The target was a bacterial acyl carrier protein, a small protein that carries growing acyl chains during fatty acid synthesis. Its binding site was mostly helical, with a hydrophobic patch bordered by many acidic side chains.

Target sequence: MDKQQIFNDVVGIIKDYVKDESKLENVSMETSILDDLKVNSARLVDIIIQFEDTFDIEIDDDDADNIRSIGDAVNYIAGRVGADQGAE

Starting minibinder, 94 residues: SRRRALRQIAAKYIRHLGILVGGMRNLLSPDTYRELRAMLDRAARRNAAGTPPGVVAGDIDGIIARLREVIRDPDFRERFERIVAGYREAMAAQ

Computed backbone of the complex, before any changes:
Amino acid sequence: MDKQQIFNDVVGIIKDYVKDESKLENVSMETSILDDLKVNSARLVDIIIQFEDTFDIEIDDDDADNIRSIGDAVNYIAGRVGADQGAE
Amino acid sequence: SRRRALRQIAAKYIRHLGILVGGMRNLLSPDTYRELRAMLDRAARRNAAGTPPGVVAGDIDGIIARLREVIRDPDFRERFERIVAGYREAMAAQ
Repeated sequence: MDKQQIFNDVVGIIKDYVKDESKLENVSMETSILDDLKVNSARLVDIIIQFEDTFDIEIDDDDADNIRSIGDAVNYIAGRVGADQGAE
Repeated sequence: SRRRALRQIAAKYIRHLGILVGGMRNLLSPDTYRELRAMLDRAARRNAAGTPPGVVAGDIDGIIARLREVIRDPDFRERFERIVAGYREAMAAQ
């Protein structure tokens, strides 16, 4: 799974929690989920748990604390999906 | 086995409660946050060490009770109650 597809899927998940969808028009790996997209911290909890279900991964709470930008999410998921899919 | 399944349920819900607590870090006093982190860390260590499932369930019940006391934000309360409902349902299925 490539990072562009993960990026698109991550944005798709986040979109349901963003009040002003126009904020999604120019997102990048540097976009802050809380500060730039104005997703509140309770909704970020929902988003992280939905990442687990969508990508079939387990995100521990220490790793969840480090997911602040879209890029943080994409890079974390890419690492975990690659490791899980490579488990032989 | 039922024992292994209970340990897996405990691990999952300790993790989800941890994510919730992390999300509330800025809403909790530093002392309350530290208290909840210590409770979560202890429950996780005991579960991983093979502590009897009933004892770990008691640990989790204590965490749930404490969270119910300290959560004041309605959005966090809604997420918290969904996590607890999932835990109770999973435990009841065993």

The binder's first helix laid Ile19 against the target's Val45, Ile48, Asp61 and Ala64, while binder arginines 15, 25 and 37 paired with surrounding carboxylates. Its fourth helix met the target between Asn40 and Ile49.

Every structure and effect described here was computed, and none was measured. Each candidate was compared with the reference, meaning the best design up to that point.

## Candidate 1: position 18

With glycine 18 changed to serine, the target was predicted to be held more weakly. The glycine, in the first helix, had only grazed the target's Asp61. The serine could not be placed reliably, so contacts offered no explanation, and the starting design remained the reference.

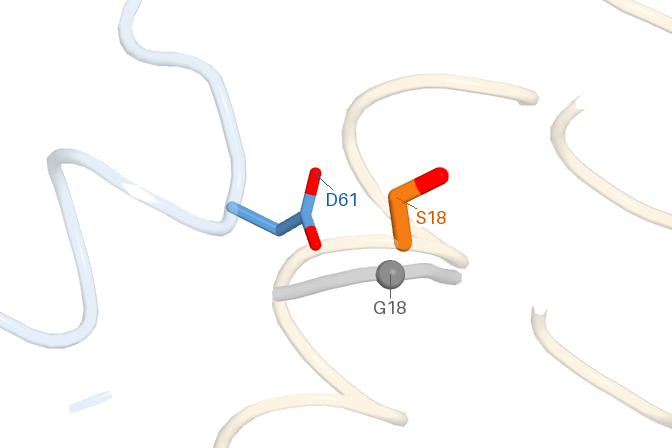
Glycine 18 to serine beside target Asp61, with the old side chain gray, the new one orange and the target's residues blue. These views use one predicted model apiece and draw its polar contacts as dashes; some don't hold up in repeat predictions, and the text doesn't count them.

## Candidate 2: position 79

In the model, arginine 79 to isoleucine made the binder far stickier toward the target. The arginine, in the fourth helix, had formed a salt bridge with target Asp46. Isoleucine gave that up but lay against target Ala42, Val45 and Asp46. The target's Arg43 also paired with binder Glu78, although it came near binder Arg82. A shorter, uncharged side chain probably suited this partly hydrophobic spot better. The replacement was kept.

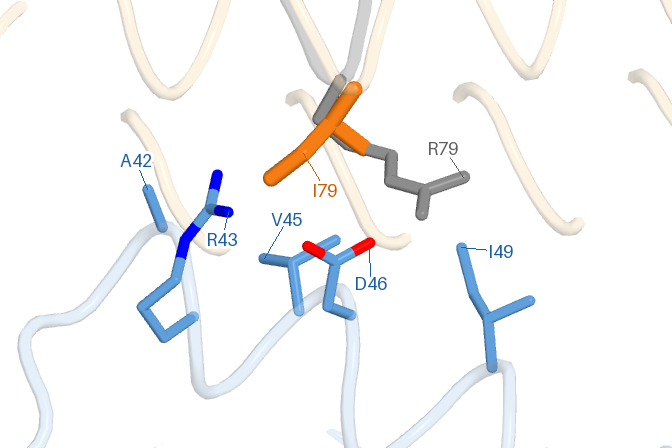
Arginine 79 to isoleucine, with target Ala42, Arg43, Val45, Asp46 and Ile49.

## Candidate 3: position 23

Carrying glycine 23 to alanine, the modelled complex appeared more stable than the reference. Both residues merely brushed target Ser41 and Val45, so contacts did not explain the gain. Alanine favors helices more than glycine does and may have steadied the first helix. It was carried forward.

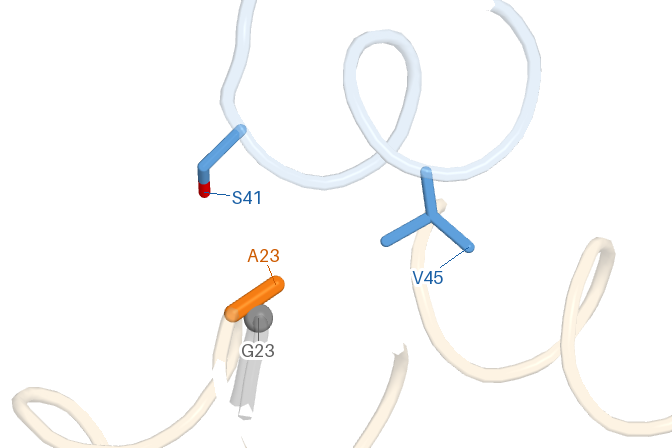
Glycine 23 to alanine, near target Ser41 and Val45.

## Candidate 4: positions 75 and 76

Changing aspartate 75 to alanine and phenylalanine 76 to glutamate was predicted to loosen the hold on the target greatly. The fourth helix lost both the aspartate's hydrogen bond to target Asn40 and the ring's packing against target Ser41 and Ala42. The new residues scarcely reached the target. Either loss could have contributed, and neither replacement was kept.

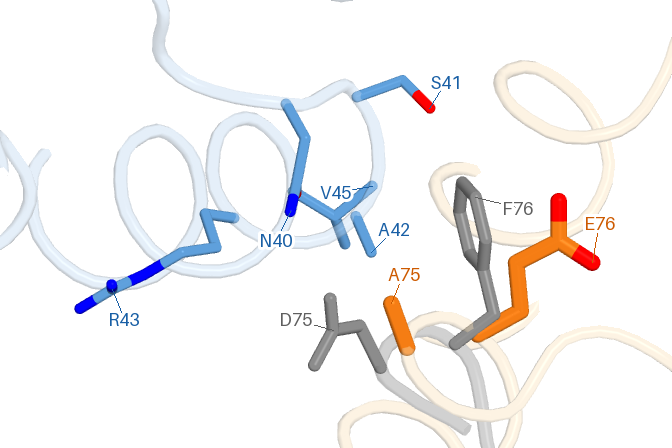
Aspartate 75 to alanine and phenylalanine 76 to glutamate, with target Asn40, Ser41 and Ala42.

## Candidate 5: positions 16 and 23

Histidine 16 to asparagine, together with alanine 23 to glycine, rendered the binder less sticky in the prediction. Asparagine still rested on target Ile49 but lacked the histidine's hydrogen bond to target Glu52. Binder Ile19 also left target Val45, while binder Lys12 gained a salt bridge with target Asp53. Since the pair undid the helpful alanine, asparagine alone could not be blamed. The reference stood.

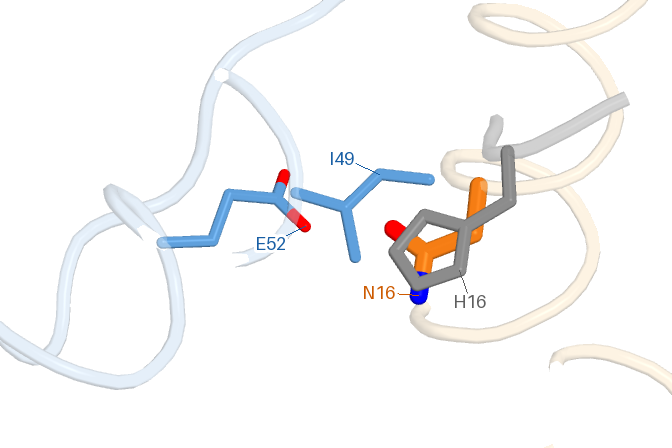
Histidine 16 to asparagine, with target Ile49 and Glu52.

## Candidate 6: position 15

With arginine 15 changed to histidine, the computed complex looked far less stable than the reference. Arginine had reached from the first helix to form salt bridges with target Glu52 and Glu58. Histidine, shorter and mostly neutral, instead made hydrogen bonds to the target's Glu52 and Ile59 backbone. Binder His16 and Ile19 lost contacts too, suggesting that the arginine helped seat its neighbors. Arginine stayed.

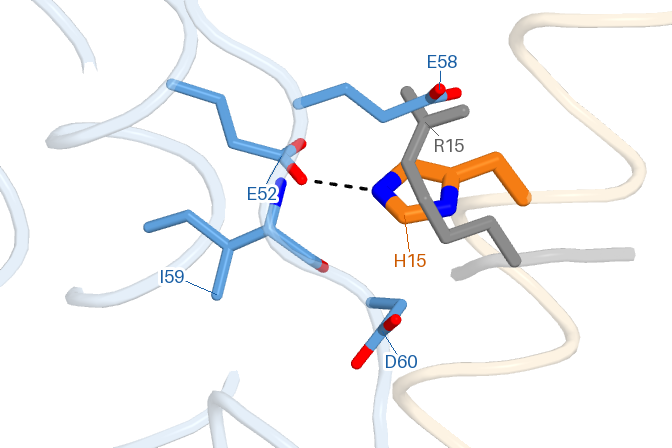
Arginine 15 to histidine, with target Glu52, Glu58, Ile59 and Asp60.

## Candidate 7: position 76

After phenylalanine 76 to valine, the target was expected to be held much more weakly. The ring had covered target Ser41 and Ala42, whereas valine only skimmed the latter. This single replacement suggested that hydrophobicity without sufficient reach was not enough here. Phenylalanine was retained.

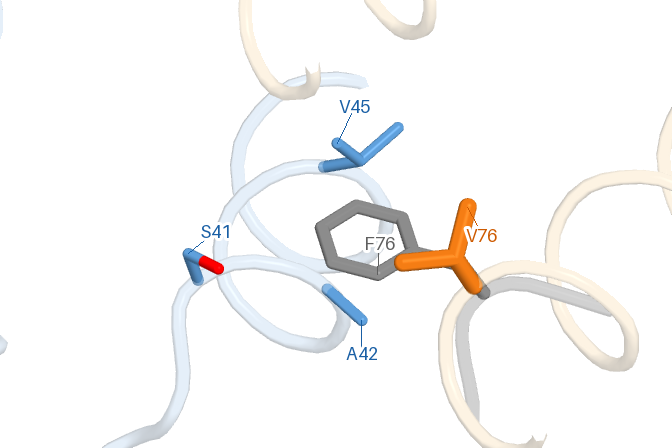
Phenylalanine 76 to valine, with target Ser41, Ala42 and Val45.

## Candidate 8: positions 18 and 22

Glycine 18 to serine and glycine 22 to leucine together made the modelled binder stickier. Where the glycines had hardly met the target, serine now lay against its Asp61 and leucine against its Asp61 and Asp65. Serine alone had fared worse in the starting design, which hinted that leucine helped by filling a gap, although leucine was never tested alone. Both entered the reference.

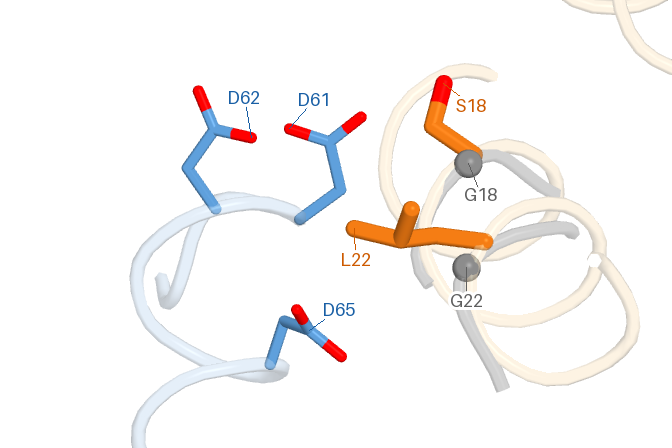
Glycine 18 to serine and glycine 22 to leucine, with target Asp61, Asp62 and Asp65.

## Candidate 9: positions 20 and 76

Bearing leucine 20 to tyrosine and phenylalanine 76 to isoleucine, the complex was predicted to be far less stable than the reference. Tyrosine gained packing against target Val45, as did binder Met24 against target Ala42. Isoleucine, however, made little contact where the ring had been, and binder Asp75 lost its hydrogen bond to target Asn40. The result echoed valine at position 76, though tyrosine's share was unknown. Both were dropped.

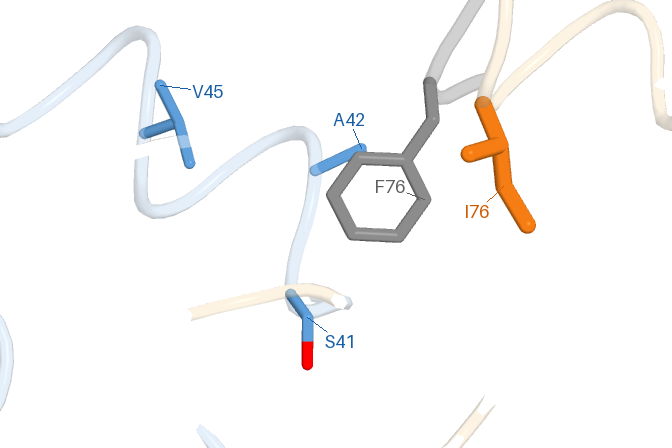
Phenylalanine 76 to isoleucine, with target Ser41, Ala42 and Val45.

## Candidate 10: position 15

When arginine 15 to histidine was tried on the updated reference, the predicted hold was again much weaker. Hydrogen bonds once more replaced the salt bridges to target Glu52 and Glu58, and binder Ser18 and Ile19 lost packing. Histidine did reach target Asp60 this time, but that apparently could not make up for the missing charge. The reference was unchanged.

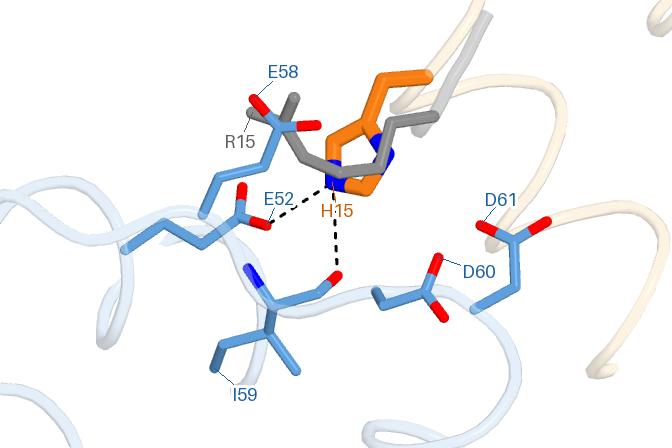
Arginine 15 to histidine, with target Glu52, Glu58, Ile59, Asp60 and Asp61.

## Candidate 11: positions 26 and 79

Asparagine 26 to aspartate, combined with isoleucine 79 to threonine, increased the binder's computed stickiness. Position 26 had no lasting target contact before or after. Threonine preserved the packing against target Val45 and Asp46 and added hydrogen bonds to the target's Arg43, Asp46 and Ala42 backbone. Branched like isoleucine but bearing a hydroxyl, it plausibly matched this mixed surface, although a contribution from the aspartate could not be excluded. Both were carried forward.

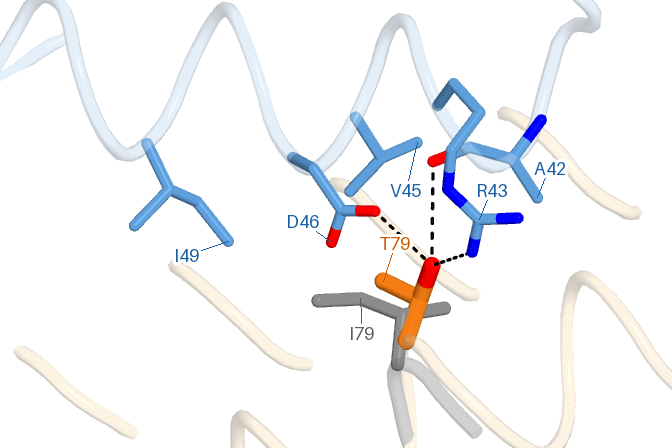
Isoleucine 79 to threonine, with target Ala42, Arg43, Val45 and Asp46.

## Candidate 12: position 15

Carrying arginine 15 to phenylalanine, the modelled complex appeared much less stable than the reference. The ring only grazed target Glu58, and the salt bridges and packing along the target's loop were gone. As with histidine, a ring seemed a poor substitute for a long, positive side chain among carboxylates. Arginine remained.

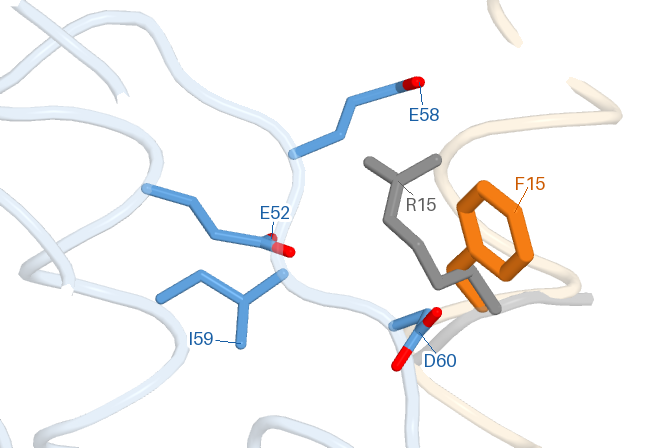
Arginine 15 to phenylalanine, with target Glu52, Glu58, Ile59 and Asp60.

## Candidate 13: positions 37 and 75

With arginine 37 changed to glutamate and aspartate 75 to methionine, the target was predicted to be held about as tightly as before. Position 37, in the second helix, lost its salt bridge with target Asp61. Methionine gave up the aspartate's polar side-chain contacts with target Asn40 and Arg43, but lay against both and kept a backbone hydrogen bond to the latter. The lost bonds were perhaps dispensable, or offset by packing. Neither replacement was adopted.

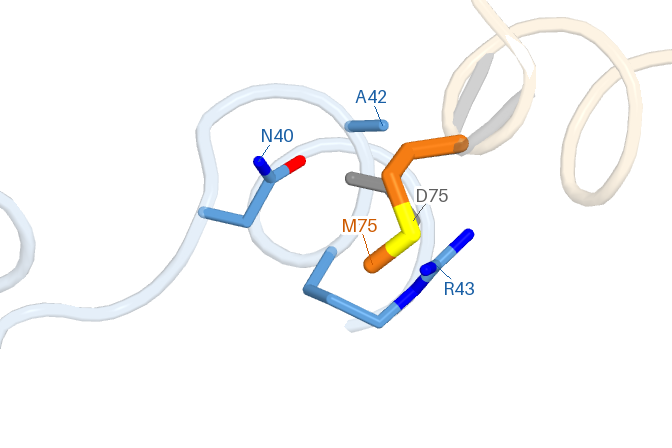
Aspartate 75 to methionine, with target Asn40, Ala42 and Arg43.

## Candidate 14: position 76

In the model, phenylalanine 76 to tryptophan left the binder about equally sticky. The larger ring still covered target Ser41 and Ala42 and extended to target Val45. The site thus seemed to accept another aromatic residue without rewarding the extra surface. The reference kept phenylalanine.

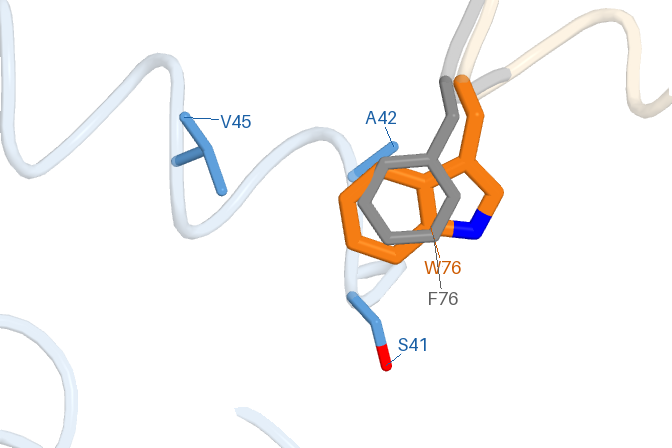
Phenylalanine 76 to tryptophan, with target Ser41, Ala42 and Val45.

## Candidate 15: positions 16 and 18

The complex with histidine 16 to arginine and serine 18 to glycine was computed to be about as stable as the reference. Arginine stayed against target Ile49 and exchanged a hydrogen bond for salt bridges with target Glu52 and Asp53, while glycine lost the serine's packing against target Asp61. A gain and a loss may have cancelled, or both may have been small. The pair was not kept.

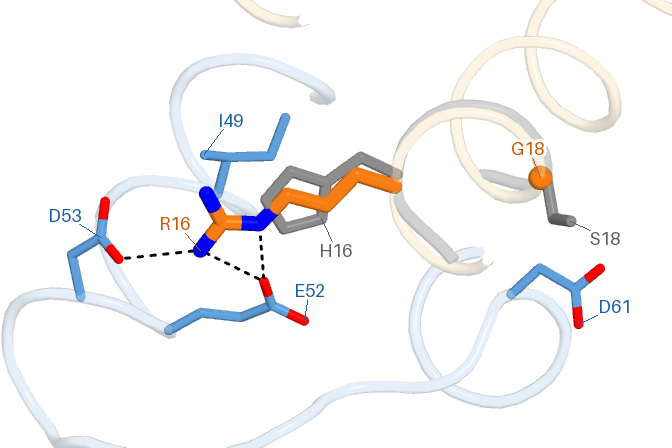
Histidine 16 to arginine and serine 18 to glycine, with target Ile49, Glu52, Asp53 and Asp61.

## Candidate 16: positions 22 and 79

Leucine 22 to lysine plus threonine 79 to tyrosine gave a far weaker predicted hold. Lysine retained the leucine's packing and added salt bridges with target Asp61 and Asp62. Tyrosine reached target Ile49 but lost the threonine's hydrogen bonds, and binder Asp75 and Glu78 lost bonds to target Arg43. Bulk at position 79 may have disturbed the fourth helix, though the replacements were not separated. Both were discarded.

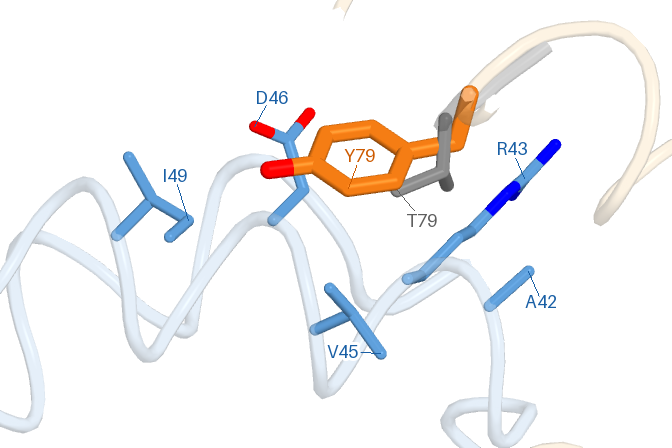
Threonine 79 to tyrosine, with target Ala42, Arg43, Val45, Asp46 and Ile49.

## Candidate 17: positions 18 and 79

Serine 18 to glycine and threonine 79 to arginine made the modelled binder far less sticky. Glycine again lost packing against target Asp61. Arginine regained its salt bridge with target Asp46, but sacrificed the threonine's hydrogen bonds and placed a positive charge beside target Arg43. Repulsion there would fit the earlier benefit of removing this arginine. The reference stood.

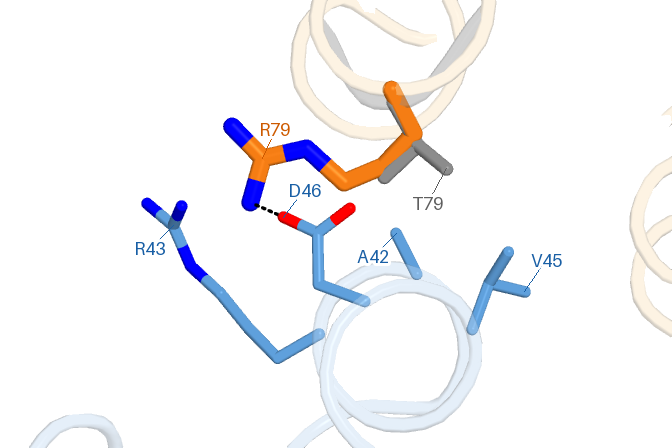
Threonine 79 to arginine, with target Ala42, Arg43, Val45 and Asp46.

## Candidate 18: positions 22 and 79

Carrying leucine 22 to arginine and threonine 79 to arginine, the predicted complex appeared far less stable than the reference. Binder Arg22 formed salt bridges with target Asp62 and Asp65. Binder Arg79 again sat near target Arg43, which lost its salt bridges to binder Asp75 and Glu78. Position 79 was the likelier cause, given its history, but losing the leucine could also have mattered. Neither was kept.

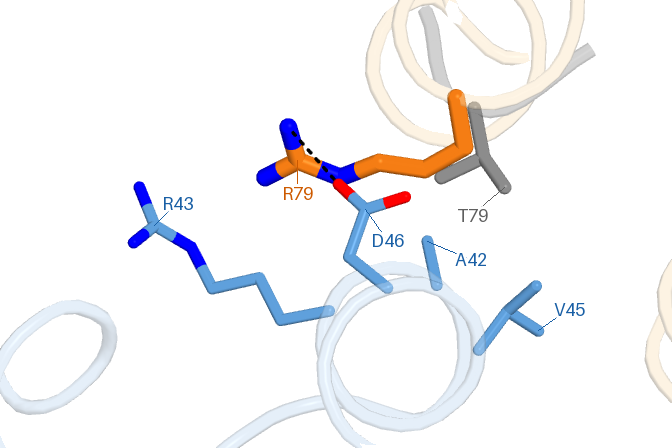
Threonine 79 to arginine, beside target Ala42, Arg43, Val45 and Asp46.

## Candidate 19: positions 75 and 76

After aspartate 75 to alanine and phenylalanine 76 to tyrosine, the target was expected to be held about equally tightly. Alanine retained only the backbone hydrogen bond to target Arg43. Tyrosine preserved the ring's packing and added a hydrogen bond to target Ser41. The same alanine had accompanied a large loss when paired with glutamate, which suggested that the ring mattered more than the aspartate. The reference was unchanged.

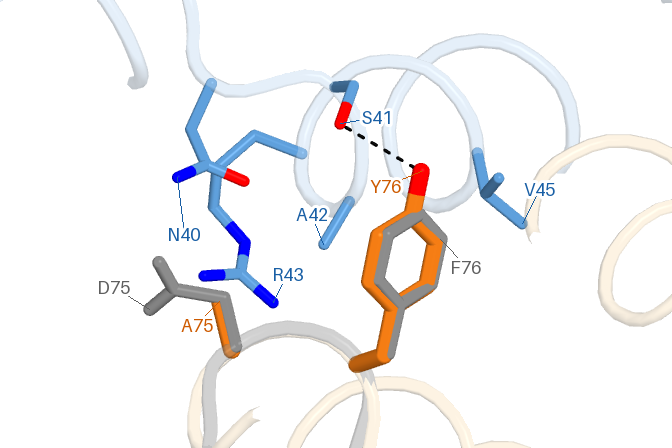
Aspartate 75 to alanine and phenylalanine 76 to tyrosine, with target Asn40, Ser41, Ala42 and Arg43.

## The design and the target's preferences

The best design overall was candidate 11, predicted to bind far better than the start. It carried glycine 18 to serine, glycine 22 to leucine, glycine 23 to alanine, asparagine 26 to aspartate and arginine 79 to threonine.

Its sequence: SRRRALRQIAAKYIRHLSILVLAMRDLLSPDTYRELRAMLDRAARRNAAGTPPGVVAGDIDGIIARLREVIRDPDFRETFERIVAGYREAMAAQ

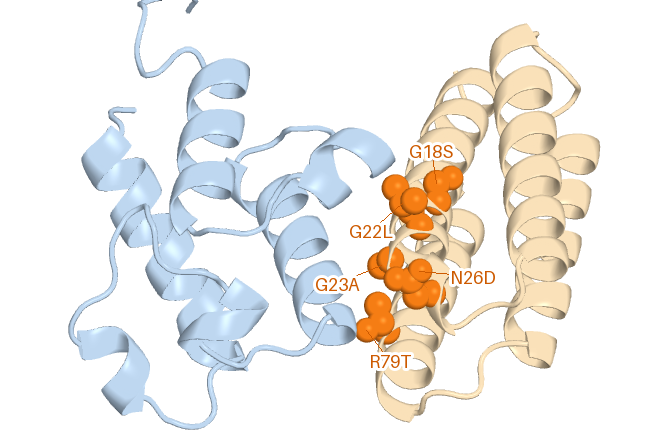
The whole final complex, with the target pale blue, the binder pale orange and side chains that differ from the start as orange spheres.

On the binder's first helix, the predictions favored arginine at position 15, reaching target Glu52 and Glu58, alanine over glycine at 23, and serine 18 together with leucine 22 against target Asp61 and Asp65. Binder His16 and Ile19, with Ile83 from the fourth helix, covered the hydrophobic patch, though neither isoleucine was varied.

On the fourth helix, they favored an aromatic ring at position 76, over target Ser41 and Ala42, and a compact, uncharged residue at 79, where the best design's threonine combined packing with hydrogen bonds. Position 75 appeared more tolerant. The predictions disfavored histidine or phenylalanine at 15, smaller nonaromatic residues at 76, and designs with arginine or tyrosine at 79. Although the target was acidic, added positive charge brought no dependable gain, and it appeared least welcome beside the target's Arg43.